Changing a nanobody against a Pseudomonas DUF4242 domain-containing protein

Target sequence, possibly a single domain of the protein: MKRYVIERHIPRAGQMNQAELAVAARHSHQVLKGLGGDIQWLHSYVTDDKLFCIYLAESPELIRRHAQISGFPADRITEVCNVLDAGHAAC

Starting nanobody (VHH): QVQLQESGGGLVEAGGSLRLSCLGSGLTSDINTMGWFRQAPGKEREFVASILSIGSITNYADSVKGRFTISRDNAKNTVYLQMSSLKPEDTAVYYCAGIYLNGEYVWGQGTQVTVSS

A model of the two together, with the target as the first chain:
């Protein structure tokens, strides 16, 4: 599987409280159960008006299918080539 | 039983605006997503917009982004589609839909929107 960043424009996303985030997460998780093991949600960053969702998937088409069923926008899907972190600085 | 009833269709001039309504009854907890689809004569039904139950999470087809706005009133079980800057190519029968978590749909009867040039 490859890693993807999905950008989702969601106005006032940063104002969602913990209960609203839980509803959104459960909804996404239930849709993912129906799609099988070729797509996996790792985590999401919630900003003022945009989500950056980190997925593993066999193809971007599965990410688009998840978006279609769930109703979450998938405004941009970008394949991750590498992850650069502080551990790289120690090499 | 789940029933969806559209209203607000009609004839409008190009560049004009129209607001569609969808009243839902019998909605179940496995329908968290409501949406609008459209079908022009001789074409397949296509996605227009969708909205989740929390109301702030929406999705739009590229062809309508910036011109159409979906909203909902959960207390009234009603979903709205505000259409602006209408074009002749927006002419279609517009269907309200409920989307089950398994990807299946429940449909309304449809409402005709005709945009004259």
């Amino acid at each position: 599987m490859k890693r993807y960043v999905i950008e989702r424009h969601i106005p006032r996303a940063g104002q969602m409280n913990q209960a609203e985030l839980a509803v959104a997460a459960r909804h996404s998780h239930q849709v993912l159960k129906g799609l099988g093991g070729d797509i996996q949600w790792l985590h999401s960053y919630v900003t003022d008006d945009k989500l950056f969702c980190i997925y593993l998937a066999e193809s971007p088409e599965l990410i688009r299918r998840h978006a279609q069923i769930s109703g979450f926008p998938a405004d941009r899907i970008t394949e991750v080539c590498n992850v650069l972190d502080a551990g790289h600085a120690a090499c | 039983q789940v029933q969806l009833q559209e209203s607000g269709g009609g004839l409008v001039e190009a560049g004009g605006s129209l607001r569609l309504s969808c009243l839902g009854s019998g909605l179940t907890s496995d329908i968290n997503t409501m949406g609008w689809f459209r079908q022009a004569p001789g074409k397949e039904r296509e996605f227009v917009a969708s909205i989740l139950s929390i109301g702030s999470i929406t999705n739009y087809a590229d062809s309508v982004k910036g011109r159409f706005t979906i909203s909902r009133d959960n207390a009234k079980n009603t979903v709205y589609l505000q259409m602006s800057s209408l074009k002749p190519e927006d002419t279609a029968v517009y269907y309200c839909a409920g989307i089950y978590l398994n990807g299946e749909y429940v449909w309304g009867q449809g409402t005709q929107v005709t945009v004259s040039s």

The site on this Pseudomonas DUF4242 domain-containing protein combines helical surface with neighboring loops. The binder's CDR2 supplies hydrophobic contacts: Leu52 lies against target His27, Gly71 and Phe72, Ile54 against target Val23, and Ile57 against target Ile10 and Phe72. Binder Asn59 meets target Pro73. In CDR1, Asn32 rests on target His27, while Thr33 hydrogen bonds to that histidine and to the backbone of target Ser70. Leu101 in CDR3 meets target Gln30, and framework Lys65 forms a salt bridge with target Asp75.

Residues are numbered sequentially along each chain, without an antibody numbering scheme. Every change is to the binder, and each trial is built on the running best and compared with it. All structures and effects on binding described here are computed, and none is measured.

Trial 1. Thr58Leu replaces a CDR2 residue that only grazes target Pro73. Predicted affinity is about the same, and the starting design remains the running best. The leucine is just as marginal a neighbor of the proline. A larger hydrophobic side chain probably gains little where it has almost no target surface to cover.

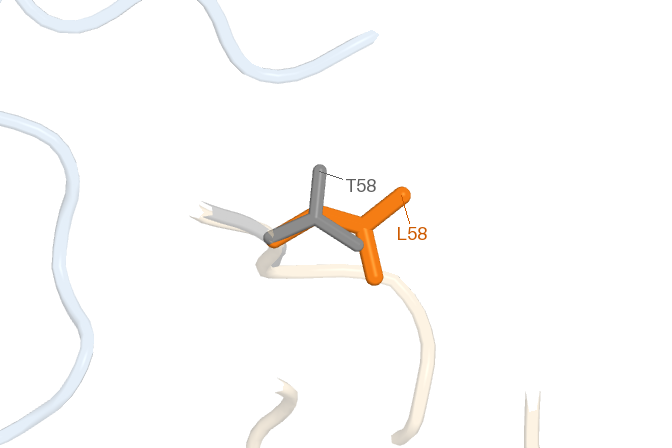
Thr58Leu, with the old side chain in gray and the new one in orange; target residues, blue in these close-ups, are too distant to appear here. Only one of the repeated predictions is pictured each time, with dashes for its possible hydrogen bonds; the description keeps to bonds found in a majority of the models.

Trial 2. Ser50Thr + Leu52Thr puts threonines at two CDR2 positions. Ser50 brushes target Gly71, while Leu52 lies against target His27, Gly71 and Phe72. The variant is predicted to bind more weakly and is set aside. Its placement on the target is uncertain, so new contacts cannot be assigned. Threonine may be too short and polar to replace the leucine, though either change could be responsible.

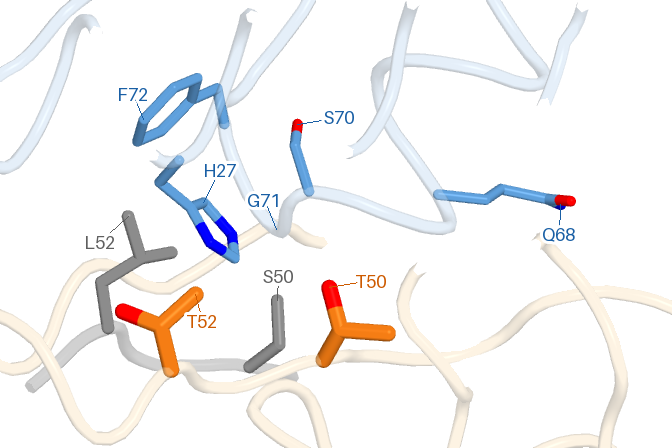
Ser50Thr + Leu52Thr, with target His27, Gln68, Ser70, Gly71 and Phe72.

Trial 3. Leu52Asp changes only the leucine beside target His27, Gly71 and Phe72. Computed binding goes down, so the leucine stays. No reliable bound structure emerges. Aspartate is branched like leucine but charged, and pulling its carboxylate out of water to face a phenylalanine ring is likely to be costly.

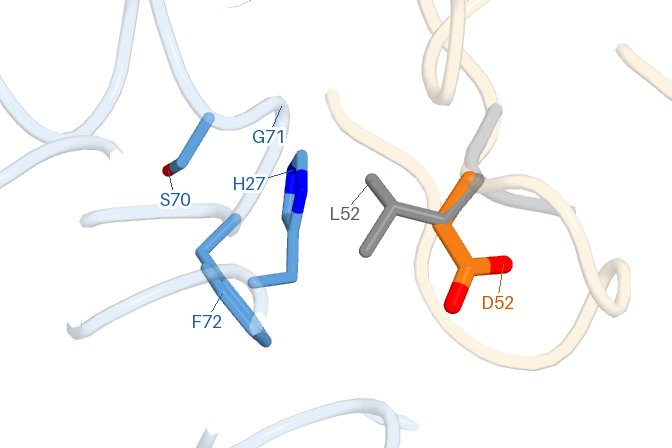
Leu52Asp overlaid on the earlier design's pose, with target His27, Ser70, Gly71 and Phe72.

Trial 4. Tyr100His + Leu101Arg alters CDR3, where Tyr100 lightly touches target Ile69 and Leu101 rests against target Gln30. The pair is disfavored by the calculation and is dropped. Its contacts are unresolved. One possibility is that a long, charged arginine suits this helical surface poorly, but the loss of the tyrosine may also matter.

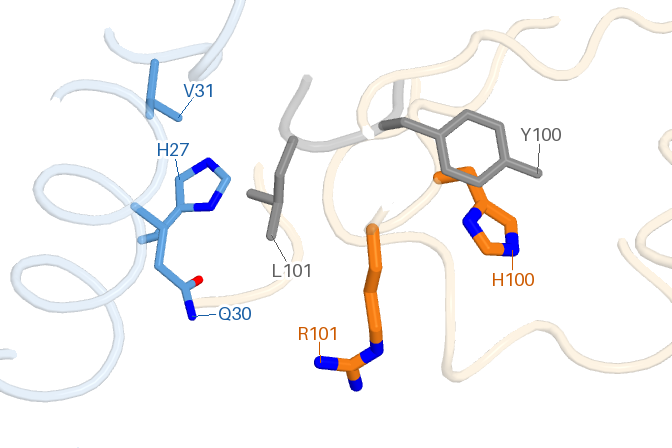
Tyr100His + Leu101Arg overlaid on the earlier pose, with target His27, Gln30 and Val31.

Trial 5. Leu52Met + Asn59Phe replaces the leucine against target His27, Gly71 and Phe72 and the asparagine against target Pro73. Predicted affinity is lower, and neither change is kept. The variant cannot be placed with confidence. Both new side chains are hydrophobic, which suggests that shape matters here as well as nonpolar character.

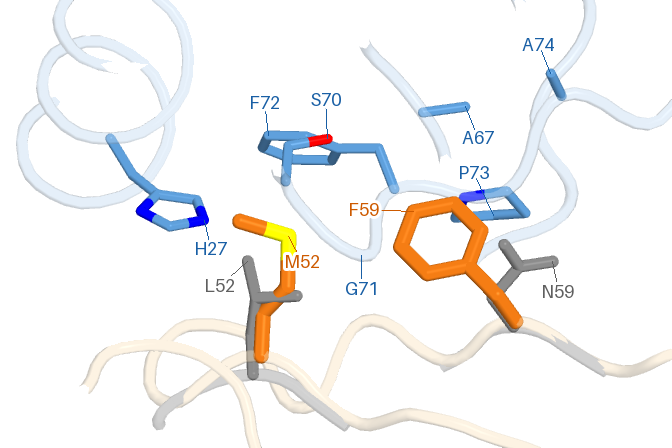
Leu52Met + Asn59Phe overlaid on the earlier pose, with target residues including His27, Phe72 and Pro73.

Trial 6. Thr33Val swaps a hydroxyl for a methyl group in the CDR1 residue that hydrogen bonds to target His27 and the backbone of target Ser70. The change is computed to be favorable, and the variant becomes the running best. Val33 loses those hydrogen bonds and instead fits against target Ser70 and Gly71. An interface hydrogen bond must repay the cost of separating its partners from water. Those of the threonine may have earned little, while valine buries a nonpolar group of nearly the same shape.

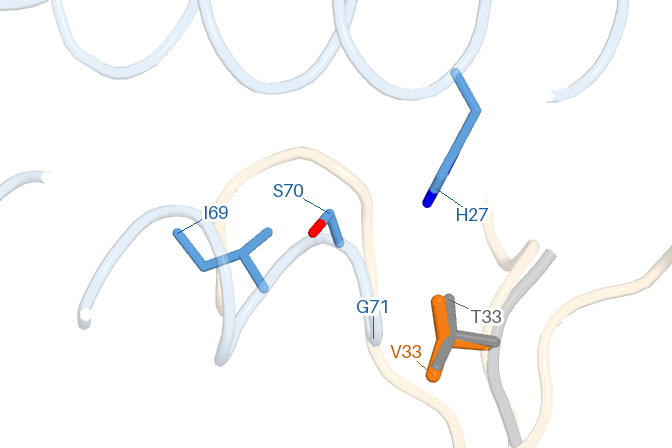
Thr33Val, with target His27, Ile69, Ser70 and Gly71.

Trial 7. Ile57Lys + Leu101Phe changes the CDR2 contact with target Ile10 and Phe72 and the CDR3 contact with target Gln30. Computed binding goes down sharply, and the running best stands. There is no dependable pose to inspect. A charge facing two hydrophobic target residues is a plausible cause, although the bulk of the new phenylalanine could contribute.

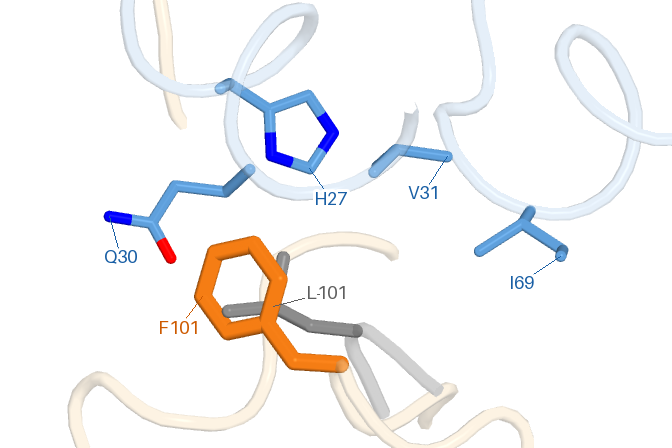
Leu101Phe overlaid on the earlier pose, with target His27, Gln30, Val31 and Ile69.

Trial 8. Leu52Tyr introduces an aromatic ring where the leucine of the running best touches target His27 and Phe72. The variant is predicted to bind much more weakly and is not carried forward. The position of the tyrosine is uncertain, so contacts do not explain the loss. The larger ring may be hard to accommodate with the rest of CDR2 as it stands.

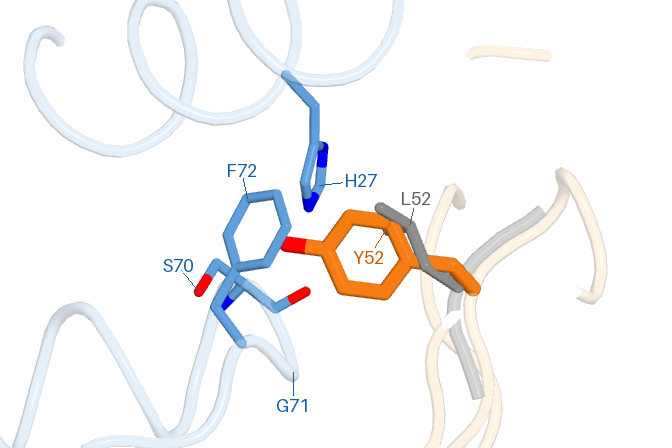
Leu52Tyr, with target His27, Ser70, Gly71 and Phe72.

Trial 9. Gly103Arg adds a long, charged side chain to a CDR3 residue that skims target Arg65 and Ile69. It is strongly disfavored by the calculation, and the glycine stays. No convincing bound arrangement is found. Repulsion from target Arg65 is possible, but so is a simple lack of room, or a need for the backbone angles that glycine allows.

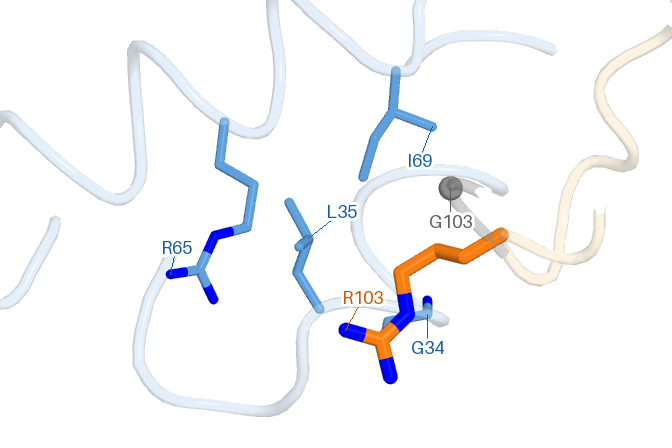
Gly103Arg, with target Gly34, Leu35, Arg65 and Ile69.

Trial 10. Ser50Lys + Leu101Ile replaces the serine at the edge of target Gly71 and the leucine against target Gln30. Predicted affinity is lower, so the pair is discarded. The new contacts cannot be established. Lysine may be too large for the space around the serine, but its effect cannot be separated from that of the altered branching at position 101.

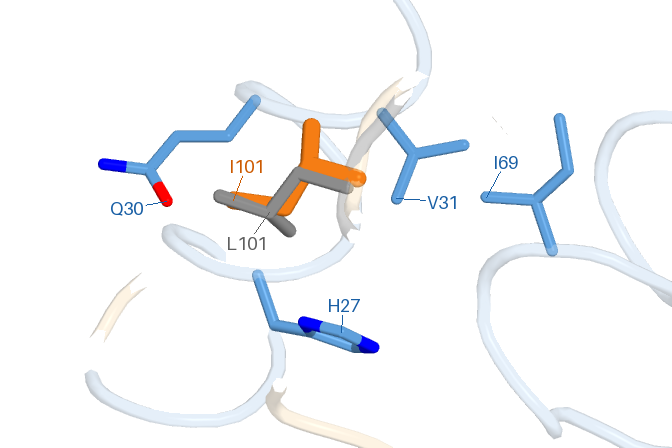
Leu101Ile, with target His27, Gln30, Val31 and Ile69.

Trial 11. Ile57Glu + Gly103Leu changes the isoleucine against target Ile10 and Phe72 and the glycine close to target Arg65 and Ile69. The combination is computed to be highly unfavorable and is dropped. Its binding geometry is unclear. Two explanations are reasonable: glutamate brings a charge to a hydrophobic patch, and leucine adds bulk where the loop may need glycine.

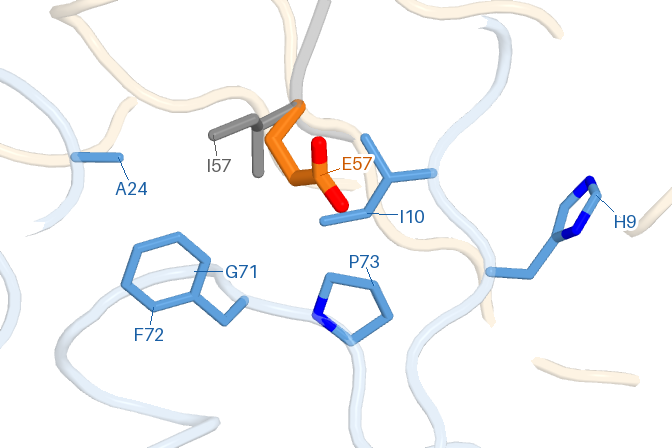
Ile57Glu overlaid on the earlier pose, with target residues including Ile10, Phe72 and Pro73.

Trial 12. Asn32Gly removes a CDR1 side chain from a residue that, in the running best, both rests on target His27 and hydrogen bonds to it. Computed binding goes down steeply, and the asparagine is retained. The model of the complex is too uncertain to read. The change may sacrifice contact with the histidine, and glycine may also loosen CDR1.

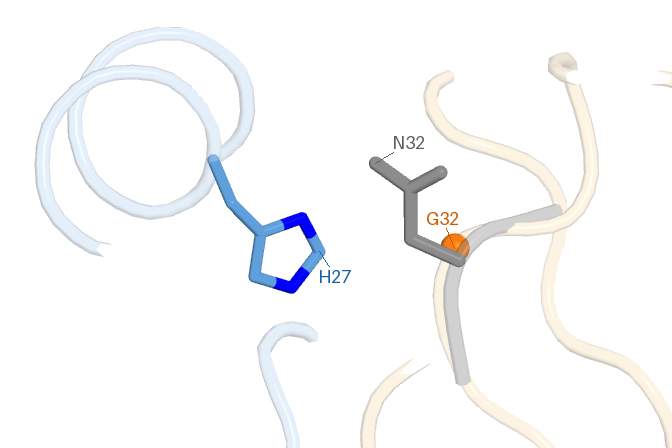
Asn32Gly overlaid on the earlier pose, with target His27.

Trial 13. Leu52Tyr + Gly55Leu replaces the leucine against target His27 and Phe72 and a CDR2 glycine that has no consistent target contact. The variant is predicted to bind much more tightly and becomes the running best. Tyr52 keeps the partners of the old leucine, while Leu55 reaches target Glu20, Val23 and Ala24 on a helix. Elsewhere, the backbone of binder Gly103 gains a hydrogen bond to target Arg65, binder Asn32 loses its hydrogen bond to target His27, and binder Ile54 loses contact with target Val23. This variant differs from that of trial 8 only by Gly55Leu, so that change accounts for the reversal, probably by covering more of the helix face. Whether the tyrosine now helps or is merely tolerated is unknown, because Gly55Leu is not tested alone.

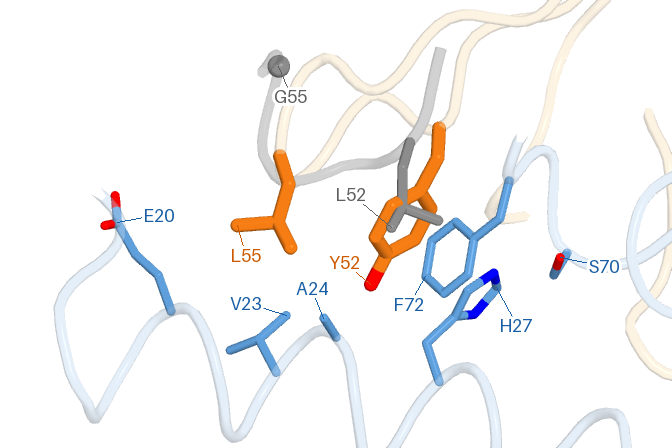
Leu52Tyr + Gly55Leu, with target Glu20, Val23, Ala24, His27, Ser70 and Phe72.

Trial 14. Thr58Leu + Leu101Thr changes a threonine that grazes target Gly71 and Pro73 and the leucine against target Gln30. Predicted affinity is higher, and both changes enter the running best. Leu58 remains peripheral, whereas Thr101 touches target Val31 as well as Gln30, and binder framework Phe37 gains contact with target Gln68. The smaller residue at 101 may let the surfaces settle closer. The neutral result for Thr58Leu in trial 1 fits that reading, but it comes from a different background and does not settle the credit.

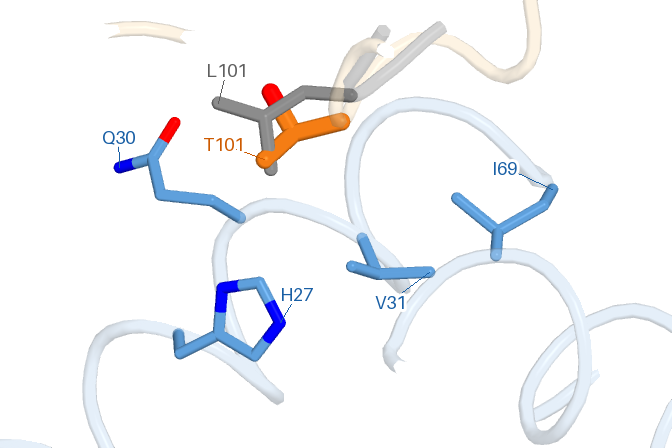
Leu101Thr, with target His27, Gln30, Val31 and Ile69.

Trial 15. Ile57Leu + Leu58Ile exchanges two neighboring isomers. Ile57 sits against target Ile10 and Phe72, and Leu58 brushes target Gly71 and Pro73. The exchange is strongly disfavored by the calculation and is not kept. No trustworthy pose results. Since size and hydrophobicity hardly change, branching is the likely issue, through either the fit at 57 or the local backbone shape.

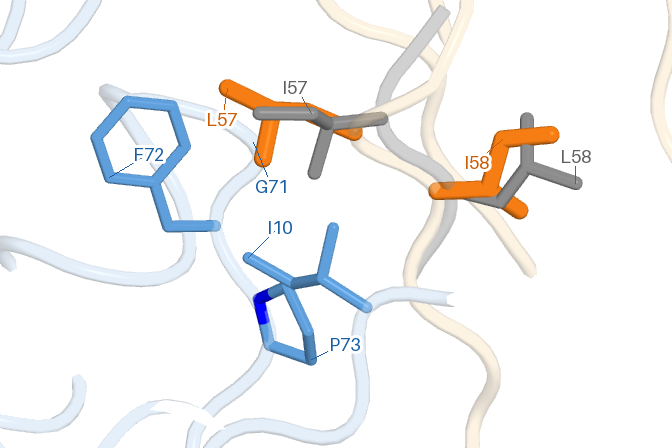
Ile57Leu + Leu58Ile overlaid on the earlier pose, with target Ile10, Gly71, Phe72 and Pro73.

Trial 16. Ile57Lys + Tyr105Thr replaces the isoleucine against target Ile10 and Phe72 and a CDR3 tyrosine that hydrogen bonds to target Gln68. Predicted affinity is far lower, leaving the running best in place. Neither new side chain can be located reliably. Lysine probably suits the hydrophobic patch poorly, and threonine is probably too short to reach the glutamine.

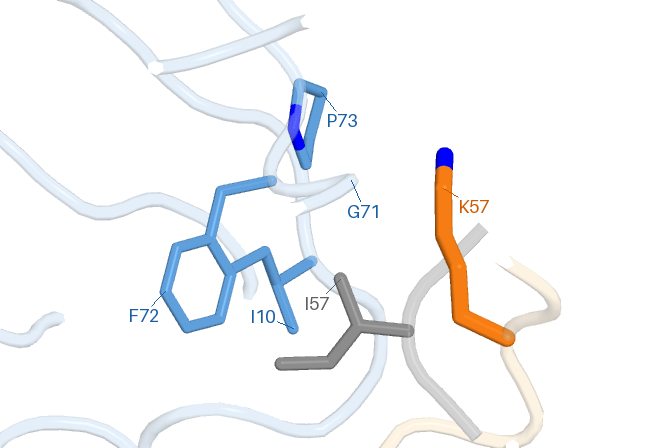
Ile57Lys, with target Ile10, Gly71, Phe72 and Pro73.

Trial 17. Val33Ile + Leu55Ile enlarges the residue against target Ser70 and Gly71 and reshapes the one against target Glu20, Val23 and Ala24. Computed binding goes down by a large margin, and both changes are dropped. The contacts remain undetermined. An extra carbon at 33 may crowd the target backbone, or branching nearer the binder backbone at 55 may disturb the loop and its fit to the helix.

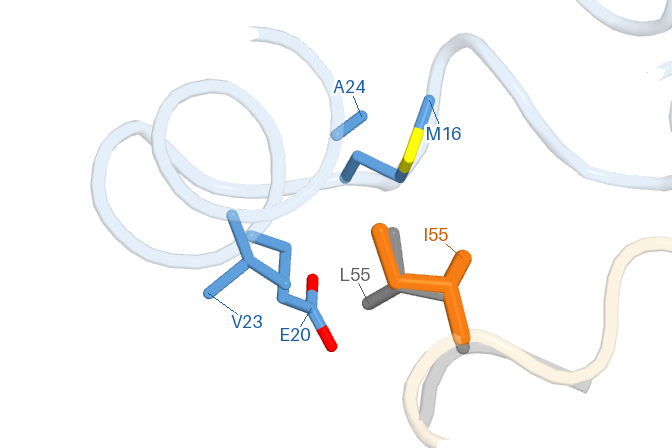
Leu55Ile overlaid on the earlier pose, with target Met16, Glu20, Val23 and Ala24.

Trial 18. Tyr105Ser keeps a hydroxyl but removes the ring from the residue that hydrogen bonds to target Gln68. The variant is predicted to bind much more weakly and is set aside. Although it yields no clear pose, this single change isolates the importance of position 105. The ring probably provides reach and surface that serine, like threonine in trial 16, cannot supply.

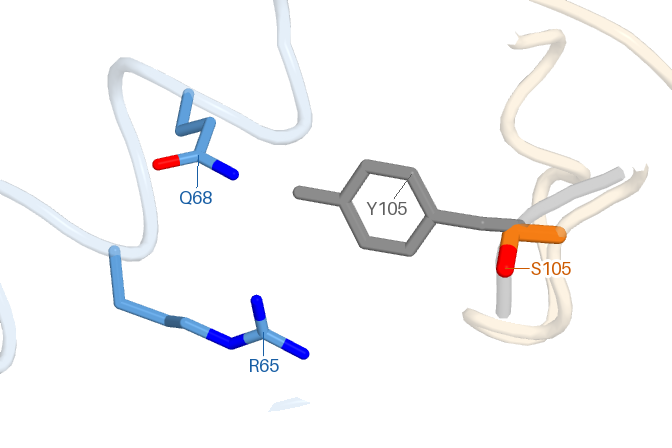
Tyr105Ser overlaid on the earlier pose, with target Arg65 and Gln68.

The best design overall comes from trial 14 and carries Thr33Val + Leu52Tyr + Gly55Leu + Thr58Leu + Leu101Thr. It is predicted to bind much more tightly than the start, and its interface is modelled with confidence.

Final sequence: QVQLQESGGGLVEAGGSLRLSCLGSGLTSDINVMGWFRQAPGKEREFVASIYSILSILNYADSVKGRFTISRDNAKNTVYLQMSSLKPEDTAVYYCAGIYTNGEYVWGQGTQVTVSS

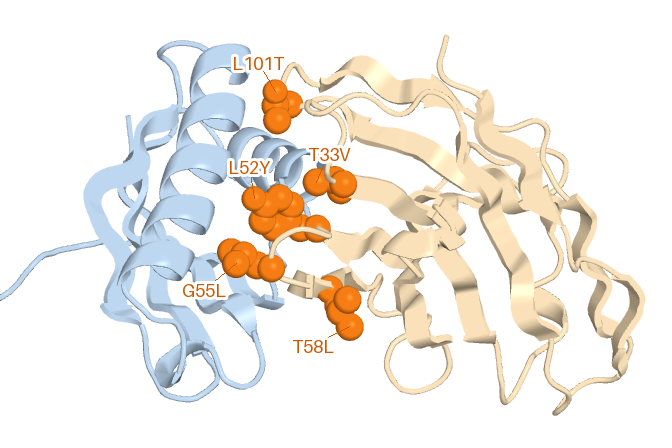
The whole final complex, with the target in pale blue, the binder in pale orange and the side chains that differ from the start as orange spheres.

Against this target, the predictions favor closely fitted, mostly hydrophobic side chains in CDR1 and CDR2. Valine at binder position 33 suits target Ser70 and Gly71, leucine at 55 covers target Glu20, Val23 and Ala24, and isoleucine at 57 meets target Ile10 and Phe72. Position 52 takes a sizable uncharged residue against target His27 and Phe72, with tyrosine favored only in the company of Leu55. In CDR3, the favored set is a compact threonine at 101 beside target Gln30 and Val31, glycine at 103, and tyrosine at 105 reaching target Gln68.

The final model has further contacts that no trial tests individually: binder Phe37 with target Gln68, Ile54 once more with target Val23, Asn59 with target Pro73, Ile99 with target Ile69, and the salt bridge from Lys65 to target Asp75.

Single changes argue against aspartate at binder position 52, glycine at 32, arginine at 103 and serine at 105. Paired changes suggest, less directly, avoiding charge at 50, 57 and 101. Even conservative swaps among valine, leucine and isoleucine are strongly disfavored in the pairs tried on the final design, so the predictions favor preserving the shape of the hydrophobic side chains as well as their chemistry.